Client: This site on acylphosphatase from Haloarcula marismortui mixes charged side chains, aromatic rings and exposed loop backbone. How does a nanobody cover the greasy parts while finding partners for the polar groups it takes out of water?

The target sequence is: MAHTRAHVFVSGRVQGVYYRATTRERAQDQGVNGWVRNLDDGRVEAVFEGPDADVEAMVEFCHEGSERANVTDVEVEYEDPEGVDGFEVRW

The starting nanobody is: QLQLVESGGGLVQAGGSLRLSCTASGSYTLLGWFRQGPGKEREFVAYIDVSDGITYYADSVKGRFTISRDNAKNTLYLQMNSLKSEDTAVYYCAAKVYTGDYETTVWGKGTRVTVSS

Predicted structure:
């Protein structure tokens, strides 16, 4: 069973548009662990950890984001899993 | 003229309790507590998401600390029970706010908690 960690940076109009809350809801529905937070440069940063197919679904979601978001770029880096439990909006 | 003002720190014996307060007026997305122990990096303790009231705690304080907010008083609280010497630290109130287009962290000046054995 493959286990993947994706580290994602999302650019665009992605803060103040419910992006973090929507991401958490989708991750919880998919059973994906990790976290999401706003960066001080205007981007959203996220980590998704879980089965390959579920993590890839979350990466695909990041390109659309929340209904009010306007995503202009998604940067993805794959990393070794760290065993994150649950999904949270992180500081 | 946004300010976060902590109070309630002091000296307490191990096993005791203390309640920290933070006056925080304005619009925030997250409100929380961090702490910095002697010789350590500042670390997360707990936060509350203002929009839905969801709380999160560091593993080291789960079951012992409770974060809460009184919206009428614009006051954030941290109830600390079953205190241990490892909880000795300066505790900082923190808020995430939008300044223009971006979200940034505003820090309080801190309140010292010393837990004696």
């Amino acid at each position: 069973m493959a286990h993947t960690r994706a580290h994602v940076f999302v650019s665009g109009r992605v803060q103040g548009v419910y992006y973090r809350a929507t991401t958490r809801e989708r991750a919880q529905d998919q059973g994906v662990n990790g976290w999401v937070r706003n960066l001080d440069d205007g981007r959203v940063e996220a980590v998704f950890e879980g089965p390959d197919a579920d993590v890839e679904a979350m990466v695909e979601f990041c390109h659309e984001g929340s209904e009010r978001a306007n995503v202009t770029d998604v940067e993805v880096e794959y990393e070794d899993p760290e065993g994150v439990d649950g999904f949270e909006v992180r500081w | 003229q946004l300010q976060l003002v902590e109070s309630g720190g002091g000296l307490v014996q191990a096993g005791g309790s203390l309640r920290l307060s933070c006056t925080a007026s304005g619009s925030y997305t997250l409100l929380g507590w961090f702490r910095q122990g002697p010789g350590k990096e500042r670390e997360f303790v707990a936060y509350i998401d203002v929009s839905d009231g969801i709380t999160y705690y560091a593993d080291s304080v789960k079951g012992r600390f409770t974060i809460s907010r009184d919206n009428a008083k614009n006051t954030l609280y941290l109830q600390m029970n079953s205190l241990k010497s490892e909880d000795t630290a300066v505790y900082y109130c923190a808020a995430k706010v939008y300044t223009g287009d971006y979200e940034t962290t505003v820090w309080g000046k801190g309140t010292r908690v010393t837990v004696s054995s």

Consultant: That depends on both chemistry and placement. All structures and outcomes here come from a structure prediction model, not from measurement, and real binding may differ. Numbering is sequential along each chain, not an antibody scheme. Each round is compared with the parent sequence, the best design up to that point.

Client: What comes of changing Lys96 to Pro and Thr105 to Ser in CDR3, the binder's third binding loop?

Consultant: The starting design has no reliable placement on the target, so its residues have no assignable contacts. The variant is predicted to bind worse. It is also unplaced, leaving the cause open.

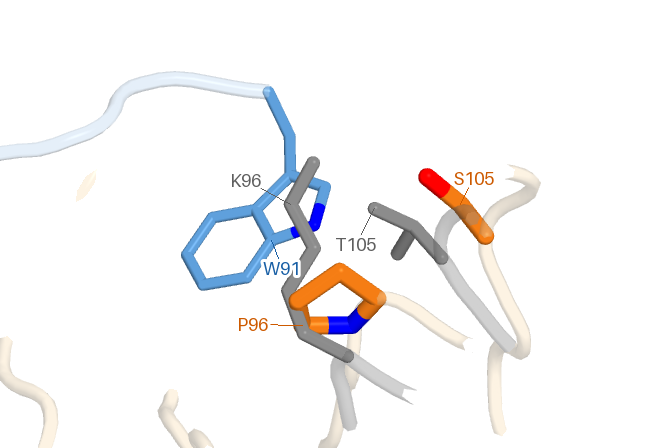
Lys96 to Pro and Thr105 to Ser near target Trp91, with old side chains gray, new ones orange and target residues blue. Here and below, any dashes link polar atoms that lie close in one sampled model; only those that persist from model to model count as bonds in the text.

Client: And Lys96 to Met with Tyr98 to Ser, in the same loop?

Consultant: The modelled interaction gets weaker, again without a dependable pose. A charge and a ring disappear together, so neither loss can take the blame.

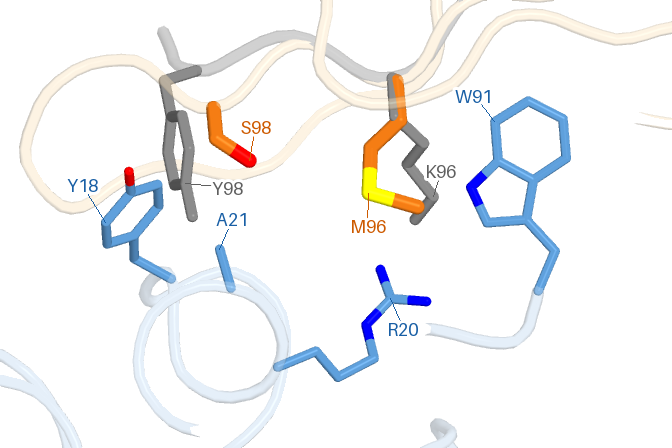
Lys96 to Met and Tyr98 to Ser, with target Tyr18, Arg20, Ala21 and Trp91.

Client: What about Ala95 to Ile and Lys96 to Phe, at the base of CDR3?

Consultant: This is expected to be a weaker binder. The added hydrophobic bulk does not settle the nanobody on the target.

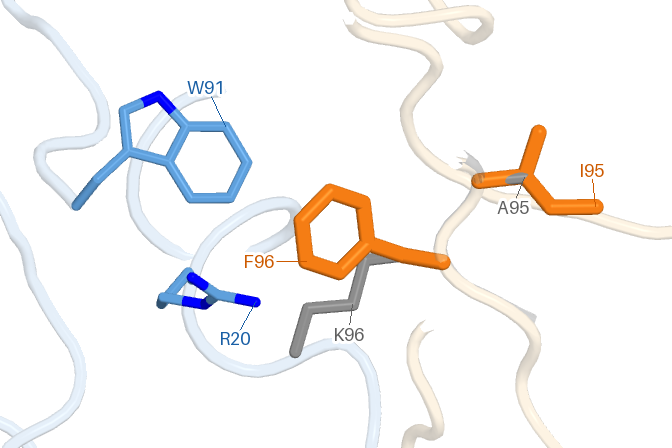
Ala95 to Ile and Lys96 to Phe, with target Arg20 and Trp91.

Client: Suppose we change Leu30 to Gly in CDR1, plus Asp49 to Lys and Ile54 to Gln in CDR2?

Consultant: Predicted binding is weaker. The mutations remove hydrophobic side chains and reverse a charge, but there is no trustworthy pose to show which matters.

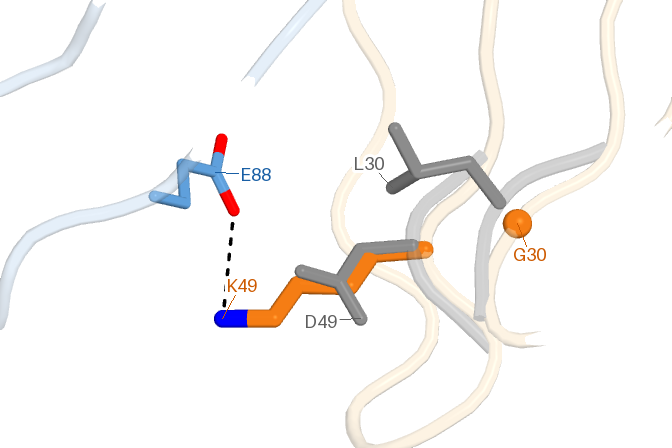
Leu30 to Gly and Asp49 to Lys, with target Glu88.

Client: How do Glu103 to Gln and Thr105 to Pro fare, late in CDR3?

Consultant: The pair is inferior by the score, and its placement stays uncertain. Proline may constrain the loop awkwardly, though its effect is not isolated.

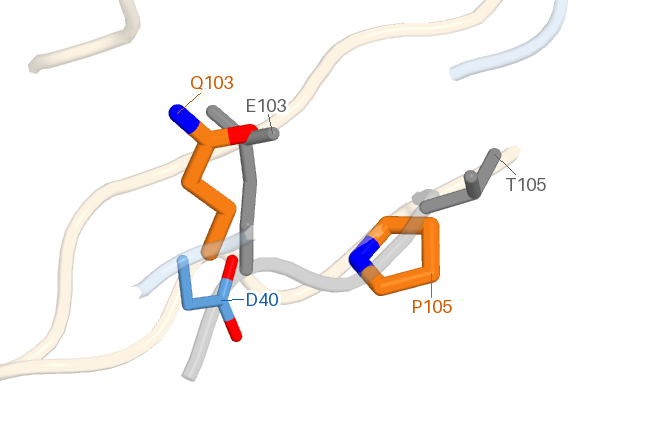
Glu103 to Gln and Thr105 to Pro, with target Asp40.

Client: And the neighbouring Tyr102 to Leu, alone?

Consultant: Predicted binding is about the same, with no clear pose either way. The ring seems to matter little here, and the starting design remains the parent sequence.

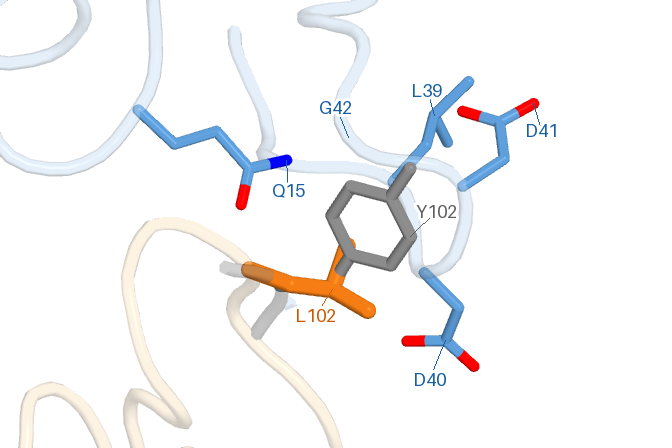
Tyr102 to Leu, with target Gln15 and Leu39 through Gly42.

Client: What about Gly32 to Ser, just after CDR1, with Asp52 to Tyr in CDR2?

Consultant: That variant is predicted to bind worse. It has no reliable contacts to explain why.

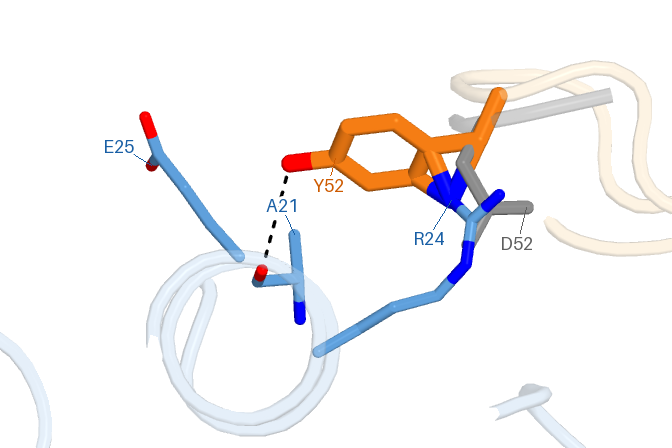
Asp52 to Tyr, with target Ala21, Arg24 and Glu25.

Client: What happens with Asp52 to Glu and Glu103 to Gln?

Consultant: Neither old residue has a known partner. The modelled interaction gets far stronger, and this becomes the parent sequence, now with a defined pose. Binder Glu52 rests against target Gly16 and Tyr18, hydrogen-bonds to the Tyr18 backbone and forms a salt bridge with Arg20. Binder Gln103 hydrogen-bonds to target Gln15 and lies against Asp40, pairing backbone to backbone with it.

Plausibly the longer acid reaches partners that aspartate cannot, while the neutral amide avoids repelling Asp40. Neither earns sole credit, and Gln103 was not enough alongside Pro105 earlier.

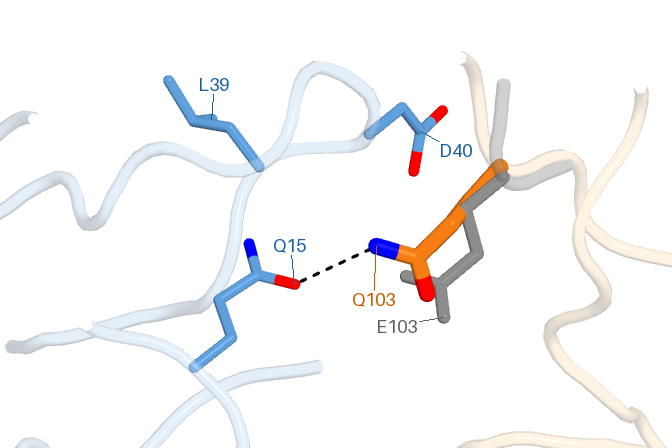
Glu103 to Gln, with target Gln15, Leu39 and Asp40.

Client: From there, what do Ala95 to Val, Lys96 to Trp and Thr105 to Leu do?

Consultant: All three old residues meet target Trp91: Ala95 grazes it, Lys96 lies against it and Thr105 hydrogen-bonds to it. Lys96 also bonds to the target's Asn38 backbone and forms a salt bridge with Asp40. The variant is expected to be a far weaker binder. Its pose becomes uncertain, perhaps because bulkier, greasier side chains cannot reproduce those polar links.

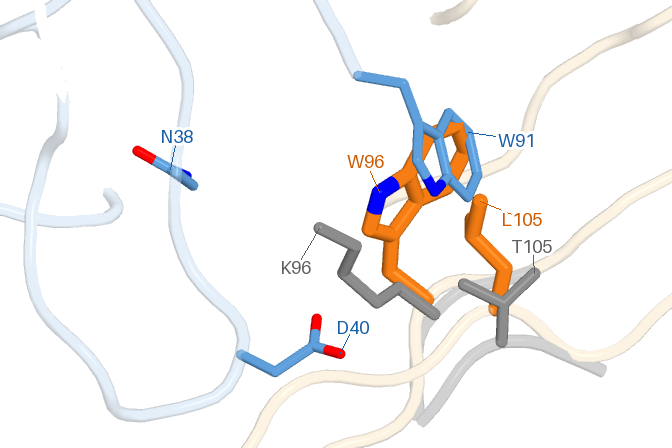
Lys96 to Trp and Thr105 to Leu, with target Asn38, Asp40 and Trp91.

Client: And Tyr98 to Trp, in CDR3?

Consultant: Tyr98 has no lasting contact with the target. The mutant is predicted to bind better and is carried forward. Trp98 brushes target Gln15, Asp40, Asp41 and Gly42, while new hydrogen bonds join binder Glu52 to the target's Val17 backbone and binder Gln103 to its Leu39 backbone. The larger ring may help by adjusting how the loops sit.

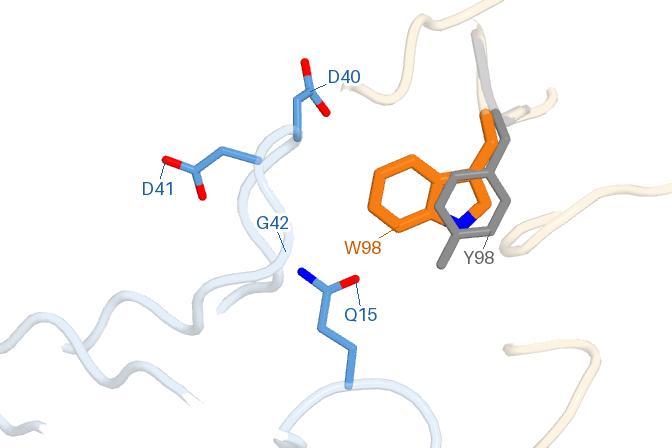
Tyr98 to Trp, with target Gln15, Asp40, Asp41 and Gly42.

Client: What does Leu30 to Tyr do in CDR1?

Consultant: Leu30 sits against target Trp91. With tyrosine, predicted binding is far weaker. No dependable pose remains, which suggests that the longer, rigid side chain does not fit where leucine does.

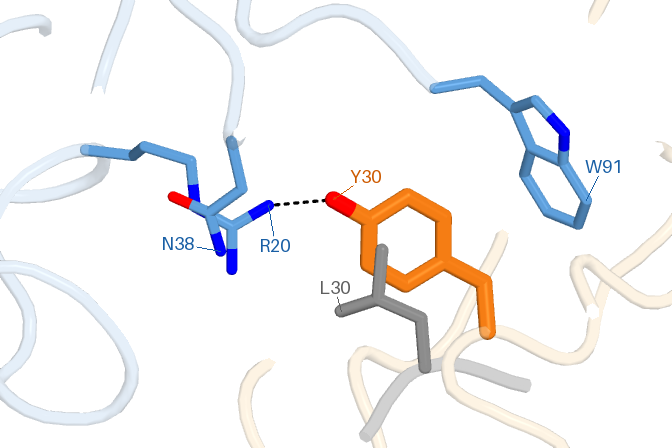
Leu30 to Tyr, with target Arg20, Asn38 and Trp91.

Client: How about Tyr47 to Asn, Glu52 to Pro and Tyr56 to Leu, in and around CDR2?

Consultant: Tyr47 hydrogen-bonds to target Arg20 and the Arg90 backbone, and leans on Arg90 and Trp91. Glu52 holds the target's Gly16 to Tyr18 loop and Arg20, while Tyr56 covers target Ala21, Arg24 and Val89. The result is far inferior by the score and can no longer be placed reliably. Losing both rings and the acid probably dismantles this side of the interface, although the round cannot apportion the damage.

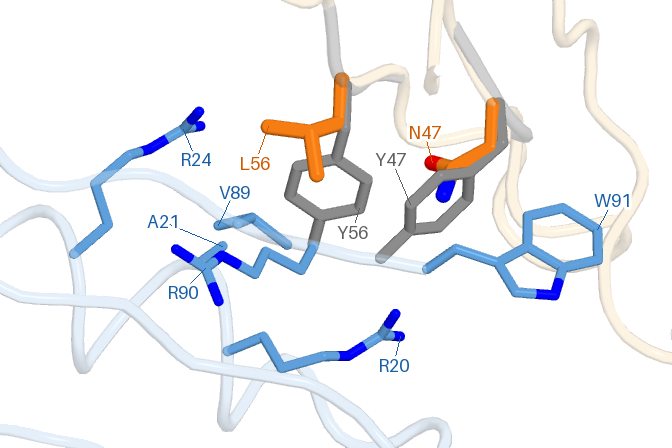
Tyr47 to Asn and Tyr56 to Leu, with target Arg20, Ala21, Arg24 and Val89 through Trp91.

Client: What of Leu31 to Ile, Ser51 to Asn and Tyr102 to Arg, one in each binding loop?

Consultant: Leu31 only skims target Trp91, Ser51 skims Gly16, and Tyr102 rests on Asp41. This is expected to be a stronger binder, so all three mutations enter the parent sequence. Ile31 and Asn51 keep the same faint contacts, Arg102 lightly touches target Asp40 and Asp41, and binder Glu52 loses its bond to target Val17. A positive charge near those acids may help, but the contacts do not clearly explain the gain.

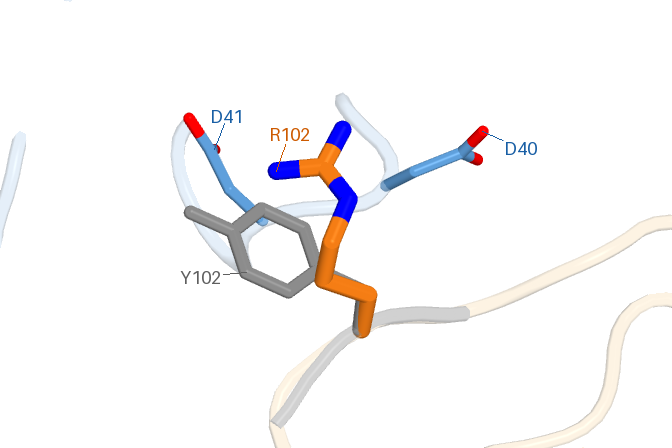
Tyr102 to Arg, with target Asp40 and Asp41.

Client: What if we change Glu52 to Asn and, in CDR3, Asp101 to Asn?

Consultant: Glu52 engages target Gly16, Tyr18 and Arg20, whereas Asp101 just reaches target Asp40 and Asp41. The modelled interaction gets much weaker. The nanobody shifts, leaving Asn52 without a steady partner and Asn101 grazing target Arg13, Gln15 and Gly16. Binder Trp98 and Arg102 gain some packing, but Tyr47 loses its bond to target Arg20 and its hold on Arg90. The missing glutamate is the likelier cause, though the mutations are not separated.

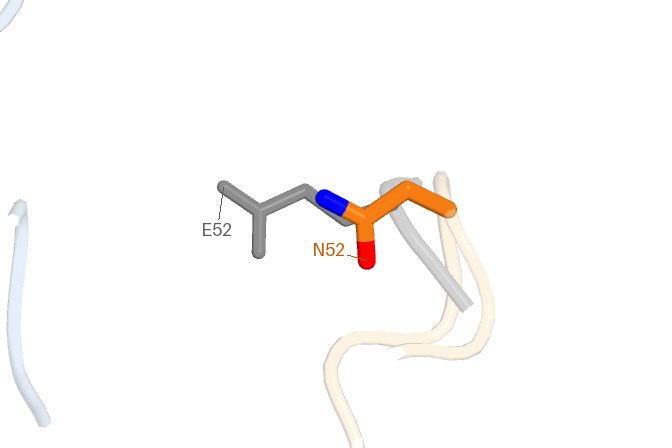
Glu52 to Asn, with the old binder laid onto the new pose.

Client: And Tyr56 to Ser by itself?

Consultant: Tyr56 spans the target's helix at Ala21 and Arg24 and its strand at Val89. The mutant is predicted to bind far worse. Ser56 hydrogen-bonds to the Val89 backbone, and binder Ile54 moves from target Tyr18 onto Arg20, Ala21 and Val89. Binder Glu52 and Lys96 both give up hydrogen bonding. A small polar group apparently cannot replace the ring's broad surface.

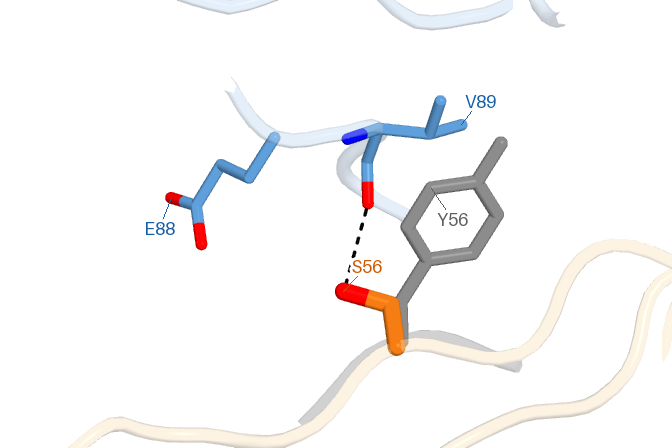
Tyr56 to Ser, with target Glu88 and Val89.

Client: How does Tyr47 to Gly fare?

Consultant: Tyr47 ties together target Arg20, Arg90 and Trp91. Without it, predicted binding is far weaker. Gly47 makes no stable contact, and although binder Phe44 now meets Trp91, Thr105 loses its bond to that residue and Tyr56 leaves target Ala21 and Arg24. The tyrosine seems to support the interface beyond its own contacts.

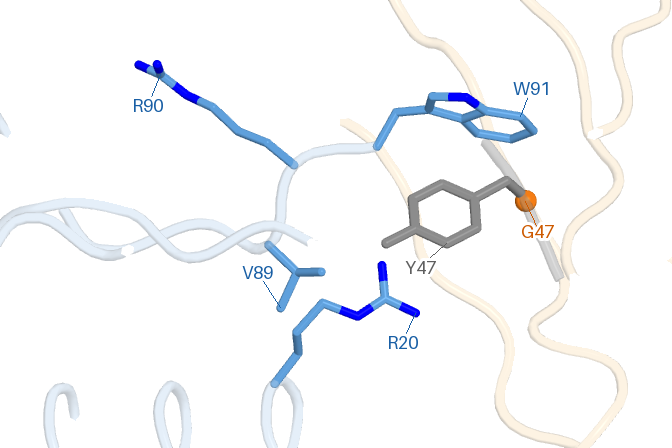
Tyr47 to Gly, with target Arg20, Val89, Arg90 and Trp91.

Client: Which design is best overall?

Consultant: The one carrying Leu31 to Ile, Ser51 to Asn, Asp52 to Glu, Tyr98 to Trp, Tyr102 to Arg and Glu103 to Gln. It is predicted to bind far better than the start, with moderate confidence in the modelled interface.

Its sequence is: QLQLVESGGGLVQAGGSLRLSCTASGSYTLIGWFRQGPGKEREFVAYIDVNEGITYYADSVKGRFTISRDNAKNTLYLQMNSLKSEDTAVYYCAAKVWTGDRQTTVWGKGTRVTVSS

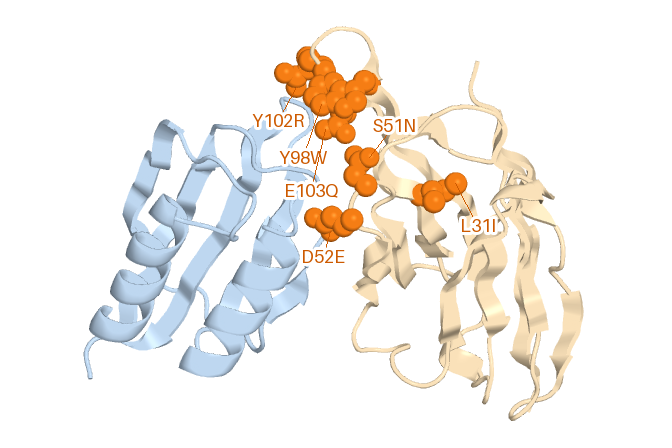
The whole final complex, with the target pale blue, the binder pale orange and side chains that differ from the start as orange spheres.

Client: So what does this target want from a binder?

Consultant: The predictions favor a snug enclosure for target Trp91, built from binder Leu30, Phe34, Tyr47, Ala94, Lys96 and Thr105. They favor acids facing target Arg20, namely Asp49 and Glu52, with the glutamate also reaching the backbone of target Tyr18 while Ile54 packs against that residue. Near target Asp40 they favor positive Lys96 and neutral, hydrogen-bonding Gln103, with Trp98 and possibly Arg102 helping at the rim.

Single mutations give the clearest support to Leu30, Tyr47, Tyr56 and Trp98. The predictions argue against shrinking either tyrosine to a tiny residue or putting tyrosine at position 30. On the less direct evidence of combined mutations, they also disfavor removing the acid at 52 or trading Lys96 and Thr105 for hydrophobic bulk.